The target is a bacterial restriction endonuclease type IV Mrr domain-containing protein.

Target sequence: MRSSQEIKLHDTIIATLKNLYTNRGAVSVATINDKIPPAFDGVGVDLIIKSQFKMIFKVETESTVTEGSAIHWKQISEKAGLFYLLVPEPLKTEASAIIKQLAIPKIIVSTYRIVDNKLRFGNLP

Starting nanobody: DVQLVESGGGLVQPGGSLRLSCAASGFTVGDAFMSWFRQAPGKEREFIGAIPAGGDFPYYAVSEKGRFTISRDNSKNTLYLQMNSLRPEDTAVYYCAAHPVTEVYADTKGEFYWGQGTLVTVSS

Co-folded model of the target and the binder:
């Protein structure tokens, strides 16, 4: 279960990604914080970004990089075209190990960390 | 300096095949989101497909449906587009594009780098 600090971080990351892709000219960006949250095959996702192609994002925080969460990653990955799992940079290896253990197909791991009070991302499209 | 150079375009008869190459310099194709686009005369640039960084699973536009194959050869730092069963409506300039997936700050504008294009003409 996310702490209140983790919830604030989660929401901050989502808002930051929405701004980033909107500024890059995305046709639409739907987020879990919208009035009607997006869903994908009955599974909640954090962002659906439509541009030249459709991208689905799930944002994990320190407490949610778990095998329990990975059940939903697998559900998304089996039907999504481009699915990005965004995890804390220090937990990239742990996330990758879970993905391998559960044989999750076609999932792309991206990372985030805070540097000088700004979010820094790795492996974003 | 990032540079992408497409080659392999030309004139081909309907039903024929072509393989396009995109030679990259200034970055490693395995570390970039690599993609193919095309632009027919008077039309907007159309996404064909992509191959994400660190993966060997290509992703295709829904409209493509099985005639085209994207691959890369990291030892040659080259992206490929194999086109089969070509039709006159495939006539276009074909572009490769790269988004190097280095670190991105929230206020950094992510850019695609583009090649000059290679012309494919499908005609009798």
């Amino acid at each position: 279960m996310r702490s209140s600090q983790e919830i604030k971080l989660h929401d901050t990351i989502i808002a930051t990604l929405k701004n980033l892709y909107t500024n890059r000219g995305a046709v639409s960006v739907a987020t879990i914080n919208d009035k009607i949250p997006p869903a994908f095959d009955g599974v909640g996702v954090d962002l659906i970004i439509k541009s030249q192609f459709k991208m689905i994002f799930k944002v994990e925080t320190e407490s949610t990089v778990t095998e329990g969460s990975a059940i939903h990653w697998k559900q998304i990955s089996e039907k999504a075209g481009l699915f990005y799992l965004l995890v804390p940079e220090p937990l990239k290896t742990e996330a990758s190990a879970i993905i391998k253990q559960l044989a999750i197909p076609k999932i792309i791991v991206s990372t985030y960390r805070i540097v000088d009070n700004k979010l820094r991302f790795g492996n974003l499209p | 300096d990032v540079q992408l150079v497409e080659s392999g375009g030309g004139l081909v008869q309907p039903g024929g095949s072509l393989r396009l190459s995109c030679a990259a310099s200034g970055f490693t194709v395995g570390d970039a989101f690599m993609s193919w686009f095309r632009q027919a005369p008077g039309k907007e640039r159309e996404f064909i497909g992509a191959i994400p960084a660190g993966g060997d699973f290509p992703y295709y536009a829904v409209s493509e449906k099985g005639r085209f194959t994207i691959s890369r050869d990291n030892s040659k730092n080259t992206l490929y587009l194999q086109m089969n069963s070509l039709r006159p409506e495939d006539t276009a300039v074909y572009y490769c594009a790269a988004h190097p997936v280095t670190e991105v700050y929230a206020d950094t504008k992510g850019e695609f780098y583009w090649g000059q294009g290679t012309l494919v003409t499908v005609s009798s």

All structures and binding effects described here were predicted by computer, and none was measured experimentally.

## Mutant 1: Positions 101 and 104

Val101→Leu and Val104→Trp enlarged two side chains in the binder's CDR3 loop (residues are numbered sequentially along each chain). Val101 had rested against target Asn123, while Val104 shared a backbone hydrogen bond with target Phe121. Predicted binding was weaker, so the starting design remained the incumbent, the best so far. The mutant could not be placed reliably on the target, perhaps because of the added bulk.

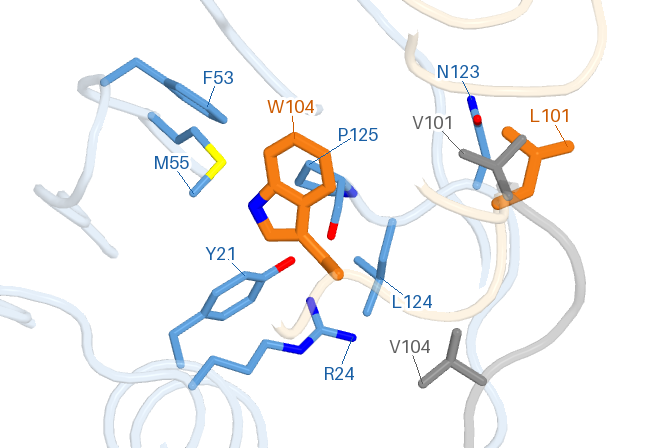
Val101→Leu and Val104→Trp are overlaid on the incumbent's pose near target Arg24, Asn123 and Leu124, with old side chains gray, new ones orange and target residues blue. These views use one predicted model apiece and draw its polar contacts as dashes; some don't hold up in repeat predictions, and the text doesn't count them.

## Mutant 2: Positions 59 and 105

Tyr59→Arg in CDR2 came with Tyr105→Asn in CDR3. The first tyrosine had touched target Phe53, Gly81 and Leu82, and the second target Arg120. The pair was predicted to be harmful. No dependable complex emerged, though a charged arginine may be a poor match for that largely nonpolar patch.

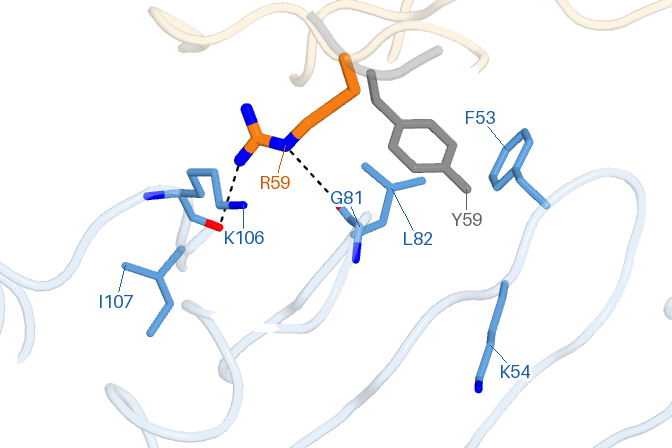
Tyr59→Arg is shown beside target Phe53, Gly81 and Leu82.

## Mutant 3: Positions 99 and 103

His99→Glu and Glu103→Leu moved a negative charge along CDR3. His99 had contacted target Pro125 and hydrogen-bonded to the backbone of target Leu124. Glu103 had formed a salt bridge with target Arg120, close to the like-charged target Glu89. The mutations were expected to reduce affinity. With the new geometry uncertain, the blame could lie with either.

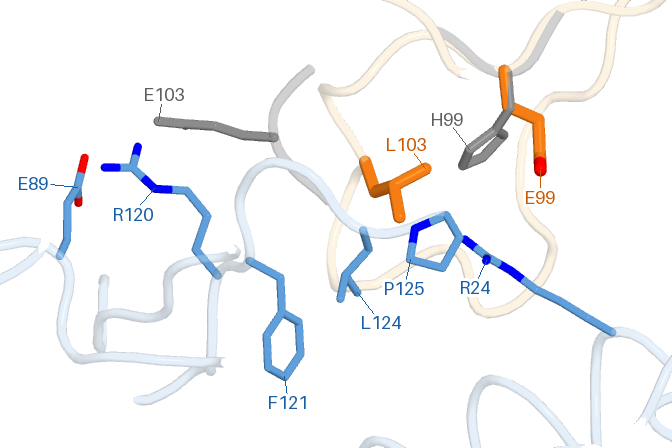
His99→Glu and Glu103→Leu are overlaid on the incumbent's pose near target Arg120, Leu124 and Pro125.

## Mutant 4: Positions 103 and 110

Glu103→Ala removed the acid facing target Arg120, while Gly110→Arg, also in CDR3, replaced a residue that grazed target Arg24. Predicted binding weakened, and the binder's placement was unclear. Both mutations made the loop more positive near target arginines, a plausible source of the loss.

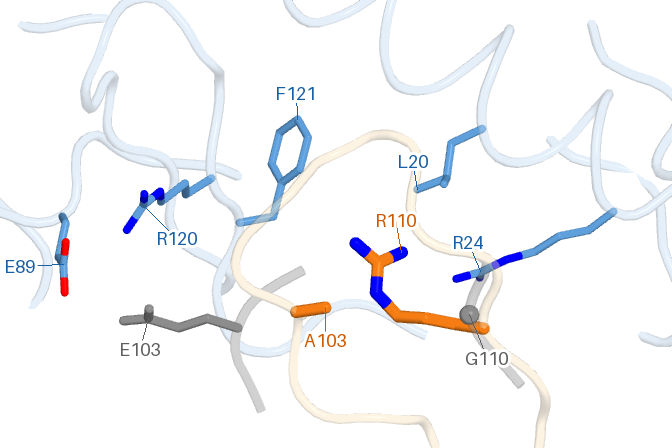
Glu103→Ala and Gly110→Arg appear with target Arg24, Glu89 and Arg120.

## Mutant 5: Positions 104 and 105

Val104→Ile and Tyr105→Asp changed the CDR3 neighbors that met the backbone of target Phe121 and lay against target Arg120, respectively. Together they were predicted to be helpful, and this mutant became the incumbent.

Ile104 kept the backbone hydrogen bond and also nestled against target Phe121, while Asp105 only brushed the target. Elsewhere, binder Phe112 gained contact with target Phe53. Isoleucine's extra carbon may have improved the fit, but neither mutation was tested alone.

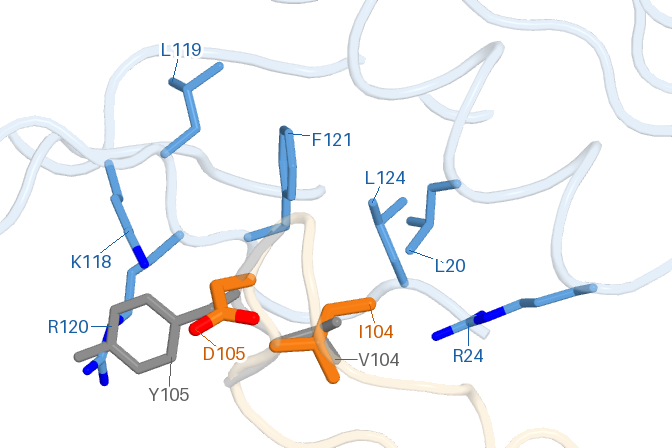
Val104→Ile and Tyr105→Asp are shown with target Leu20, Arg120 and Phe121.

## Mutant 6: Positions 33 and 53

Phe33→Trp enlarged a CDR1 ring that sat against target Phe53, Leu82 and Pro125. In the binder's CDR2, Ala53→Tyr replaced a small residue at the fringe of target Ile108 and Asn123. Predicted binding was much weaker. No clear bound arrangement was found, possibly because one or both larger rings lacked room.

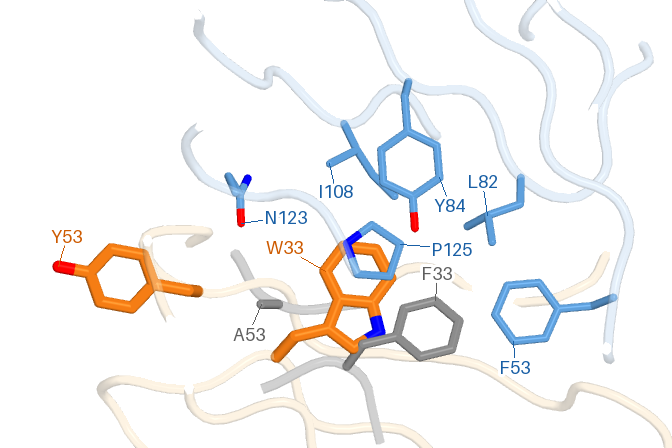
Binder mutations Phe33→Trp and Ala53→Tyr appear near target Phe53, Leu82 and Ile108.

## Mutant 7: Positions 55, 101 and 104

Gly55→Glu in CDR2 accompanied Val101→Gly and Ile104→Val in CDR3. Gly55 had no consistent partner, Val101 touched target Asn123 and Leu124, and Ile104 lay against target Phe121. The combination was expected to reduce affinity sharply. Its contacts could not be established, but trimming the CDR3 side chains may have cost nonpolar surface and loosened the loop.

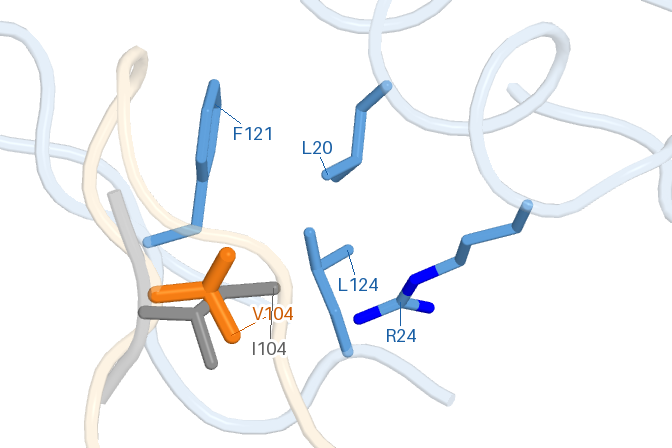
Ile104→Val is shown among target Leu20, Phe121 and Leu124.

## Mutant 8: Positions 33 and 59

Phe33→Tyr added a hydroxyl beside target Phe53, Leu82 and Pro125, and Tyr59→Leu removed the ring next to target Gly81 and Leu82. This was predicted to be very harmful, and it gave no trustworthy complex. Burying a polar group and losing a flat contact surface are both possible causes.

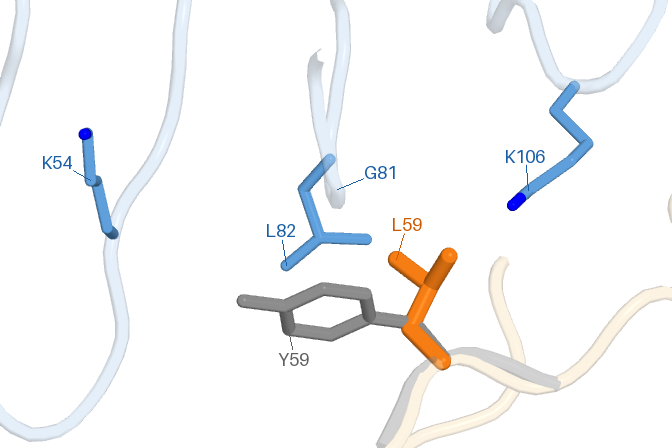
Tyr59→Leu is overlaid on the incumbent's pose beside target Gly81 and Leu82.

## Mutant 9: Position 59

Tyr59→Thr alone shortened the CDR2 residue facing target Gly81 and Leu82. Predicted binding came out weaker. Thr59 still touched both and even hydrogen-bonded to the backbone of target Gly81, but binder Phe57 lost target Ile108, and binder Phe112 lost target Phe53. Tyrosine may help seat this whole face, which would fit the arginine and leucine results too.

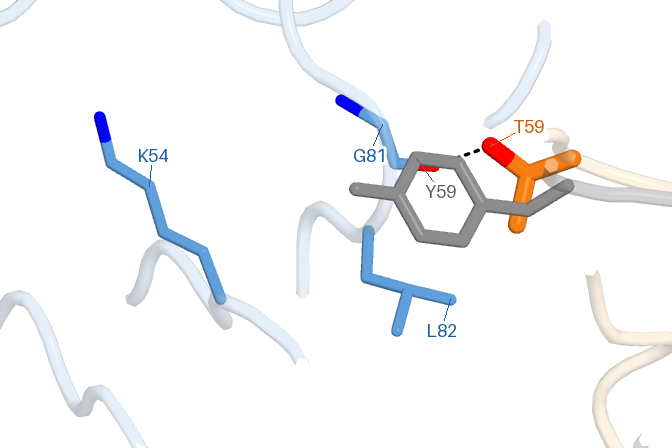
Tyr59→Thr appears with target Lys54, Gly81 and Leu82.

## Mutant 10: Position 99

His99→Phe replaced a polar CDR3 ring that, in the incumbent, leaned on target Pro125. It was expected to enhance affinity greatly and was carried forward.

Phe99 reached target Arg24 and Leu124 as well as Pro125. Nearby, binder Thr102 gained a backbone hydrogen bond with target Asn123, and binder Ile104 met target Leu20. Framework Phe47 picked up target Leu82, although binder Phe57 lost target Ile108. The larger, more hydrophobic ring probably filled this site better and settled the loop around it.

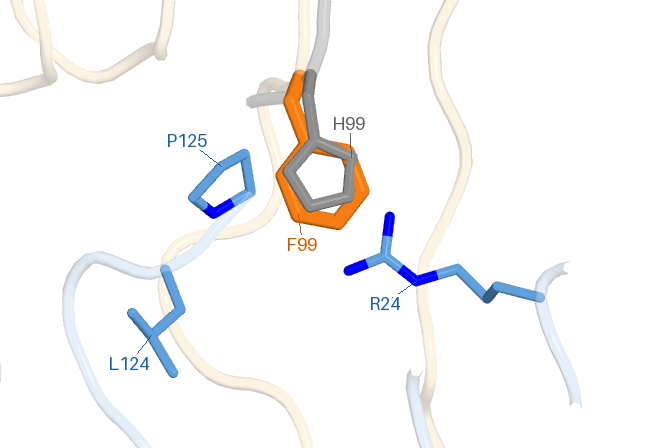
His99→Phe is shown with target Arg24, Leu124 and Pro125.

## Mutant 11: Position 103

Glu103→Asp shortened the CDR3 acid, which now formed a salt bridge with target Arg113 and touched target Arg120 and Phe121. The mutation was predicted to be harmful. Yet Asp103 bridged both arginines and made a backbone hydrogen bond with target Phe121. The backbone bond to target Asn123 shifted from binder Thr102 to Val101, and some framework contacts disappeared. These mixed changes do not clearly explain the result.

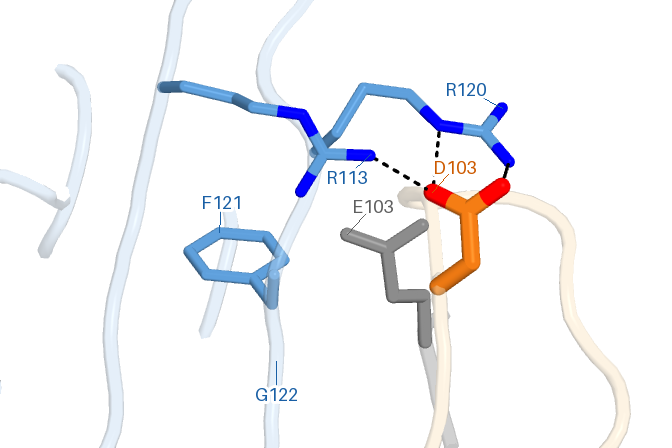
Glu103→Asp appears beside target Arg113, Arg120 and Phe121.

## Mutant 12: Positions 55, 105 and 109

Gly55→Val in CDR2 joined Asp105→Ser and Lys109→Gln in CDR3. Gly55 had lacked a stable contact, Asp105 had by now formed a salt bridge with target Arg120, and Lys109 had skimmed target Asn23 and Arg24. Predicted binding was stronger, and all three mutations entered the incumbent.

Val55 lightly touched target Ile108, Ser105 stayed against target Arg120, and Gln109 hydrogen-bonded through its backbone to target Arg24. Binder Glu103 took over the salt bridge with target Arg120, and binder Ile104 reached target Leu124. Removing a positive charge near target Arg24 may have helped, but the credit cannot be divided.

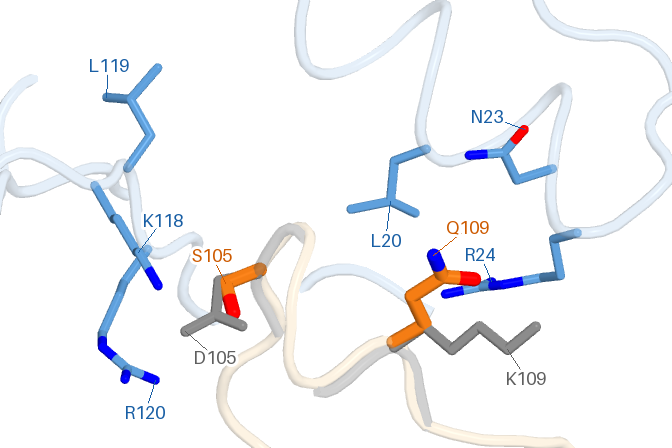
Asp105→Ser and Lys109→Gln are shown with target Asn23, Arg24 and Arg120.

## Mutant 13: Positions 52 and 102

Pro52→Asp altered a CDR2 residue resting on target Leu82 and Ile108, and Thr102→Ala altered the CDR3 backbone partner of target Asn123. Expected affinity fell steeply, with no reliable binding geometry. Putting a charge against hydrophobic residues seems the likelier problem, since alanine can still make backbone bonds.

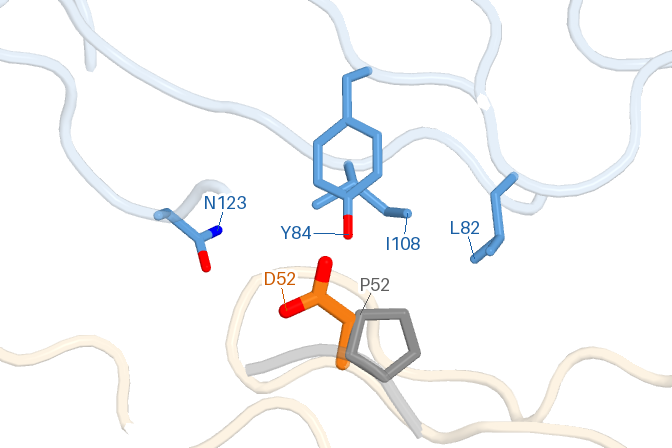
Pro52→Asp is overlaid on the incumbent's pose near target Leu82, Tyr84 and Ile108.

## Mutant 14: Position 103

Glu103→Gln neutralized the CDR3 residue bridging target Arg113 and Arg120 while preserving its size. Predicted binding was far weaker. Gln103 made only glancing contacts, and the hydrogen bonds from binder Arg45 and Thr102 to target Gln52 and Asn123 also vanished, despite some gains elsewhere in CDR3. Taken with the aspartate result, this suggests that both charge and reach matter here.

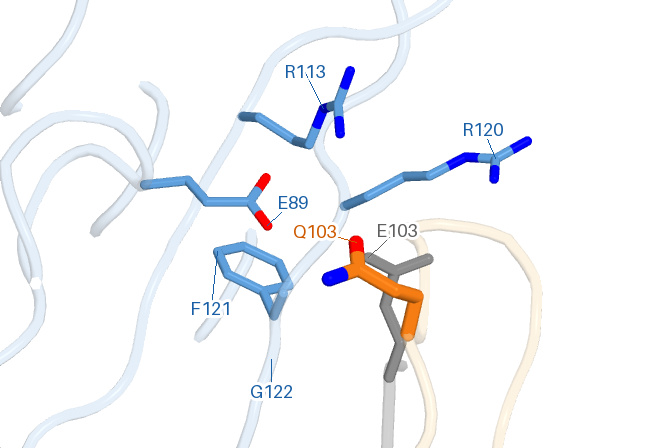
Glu103→Gln appears with target Glu89, Arg113 and Arg120.

## Mutant 15: Position 112

Phe112→Tyr added a hydroxyl to the CDR3 ring lying against target Phe53 and Pro125. This small addition was predicted to be very harmful. The complex was too uncertain to interpret, but the hydroxyl may have lacked space or a hydrogen-bonding partner.

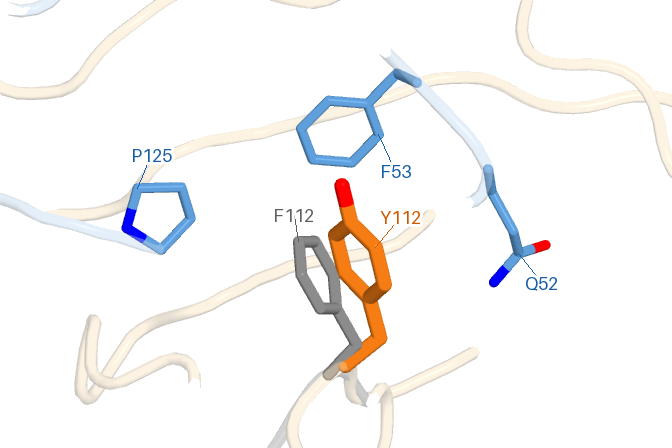
Phe112→Tyr is overlaid on the incumbent's pose beside target Gln52, Phe53 and Pro125.

## Mutant 16: Positions 99, 108 and 112

Phe99→Glu, Thr108→Trp and Phe112→Tyr all fell in CDR3. Phe99 had touched target Arg24 and Pro125, Thr108 had no regular partner, and Phe112 had touched target Phe53 and Pro125. The trio was expected to reduce affinity greatly, and no convincing placement emerged. Tyr112 had already been costly alone, so this says little about the other two.

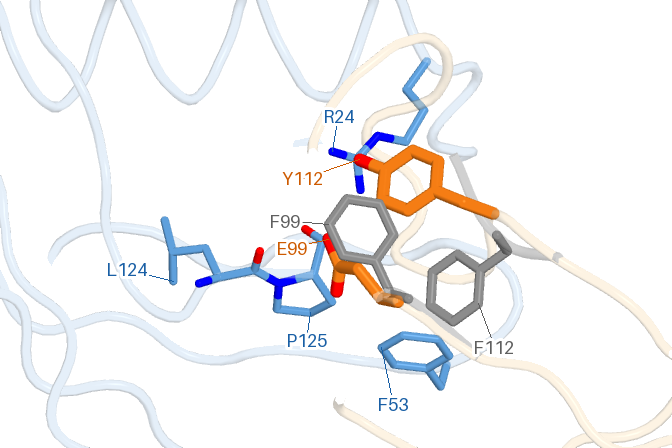
Phe99→Glu and Phe112→Tyr are overlaid on the incumbent's pose near target Arg24, Phe53 and Pro125.

## What this target wants

Mutant 12 was the best overall, with predicted binding far stronger than the starting design's. Relative to the start, it carried Gly55→Val, His99→Phe, Val104→Ile, Tyr105→Ser and Lys109→Gln.

Final nanobody: DVQLVESGGGLVQPGGSLRLSCAASGFTVGDAFMSWFRQAPGKEREFIGAIPAGVDFPYYAVSEKGRFTISRDNSKNTLYLQMNSLRPEDTAVYYCAAFPVTEISADTQGEFYWGQGTLVTVSS

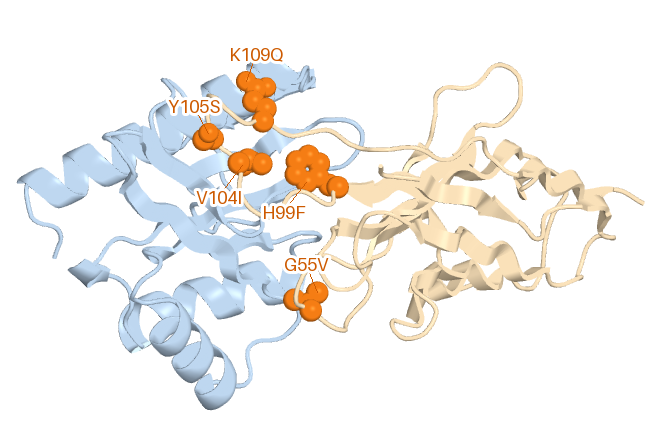
The final complex is shown with the target pale blue, the binder pale orange and side chains that differ from the start as orange spheres.

The predictions favored a largely aromatic face over target Phe53, Leu82, Ile108 and Pro125, built from binder Phe33, Phe47, Pro52, Phe57, Tyr59, Phe99 and Phe112. Single mutations gave the clearest preferences: phenylalanine over histidine at 99, phenylalanine over tyrosine at 112, and tyrosine over threonine at 59.

They also favored a CDR3 whose backbone paired with target Phe121 and Asn123, with a hydrophobic isoleucine at binder position 104. Position 103 did best as glutamate, reaching target Arg113 and Arg120. Binder Asp107 formed a salt bridge with target Lys118, though it was never varied.

The results argued against adding charges or hydroxyls to the nonpolar face, and against shortening or neutralizing binder Glu103. An extra polar contact was not enough on its own: binder Thr59 and Asp103 each gained polar contacts, and both were predicted to weaken binding.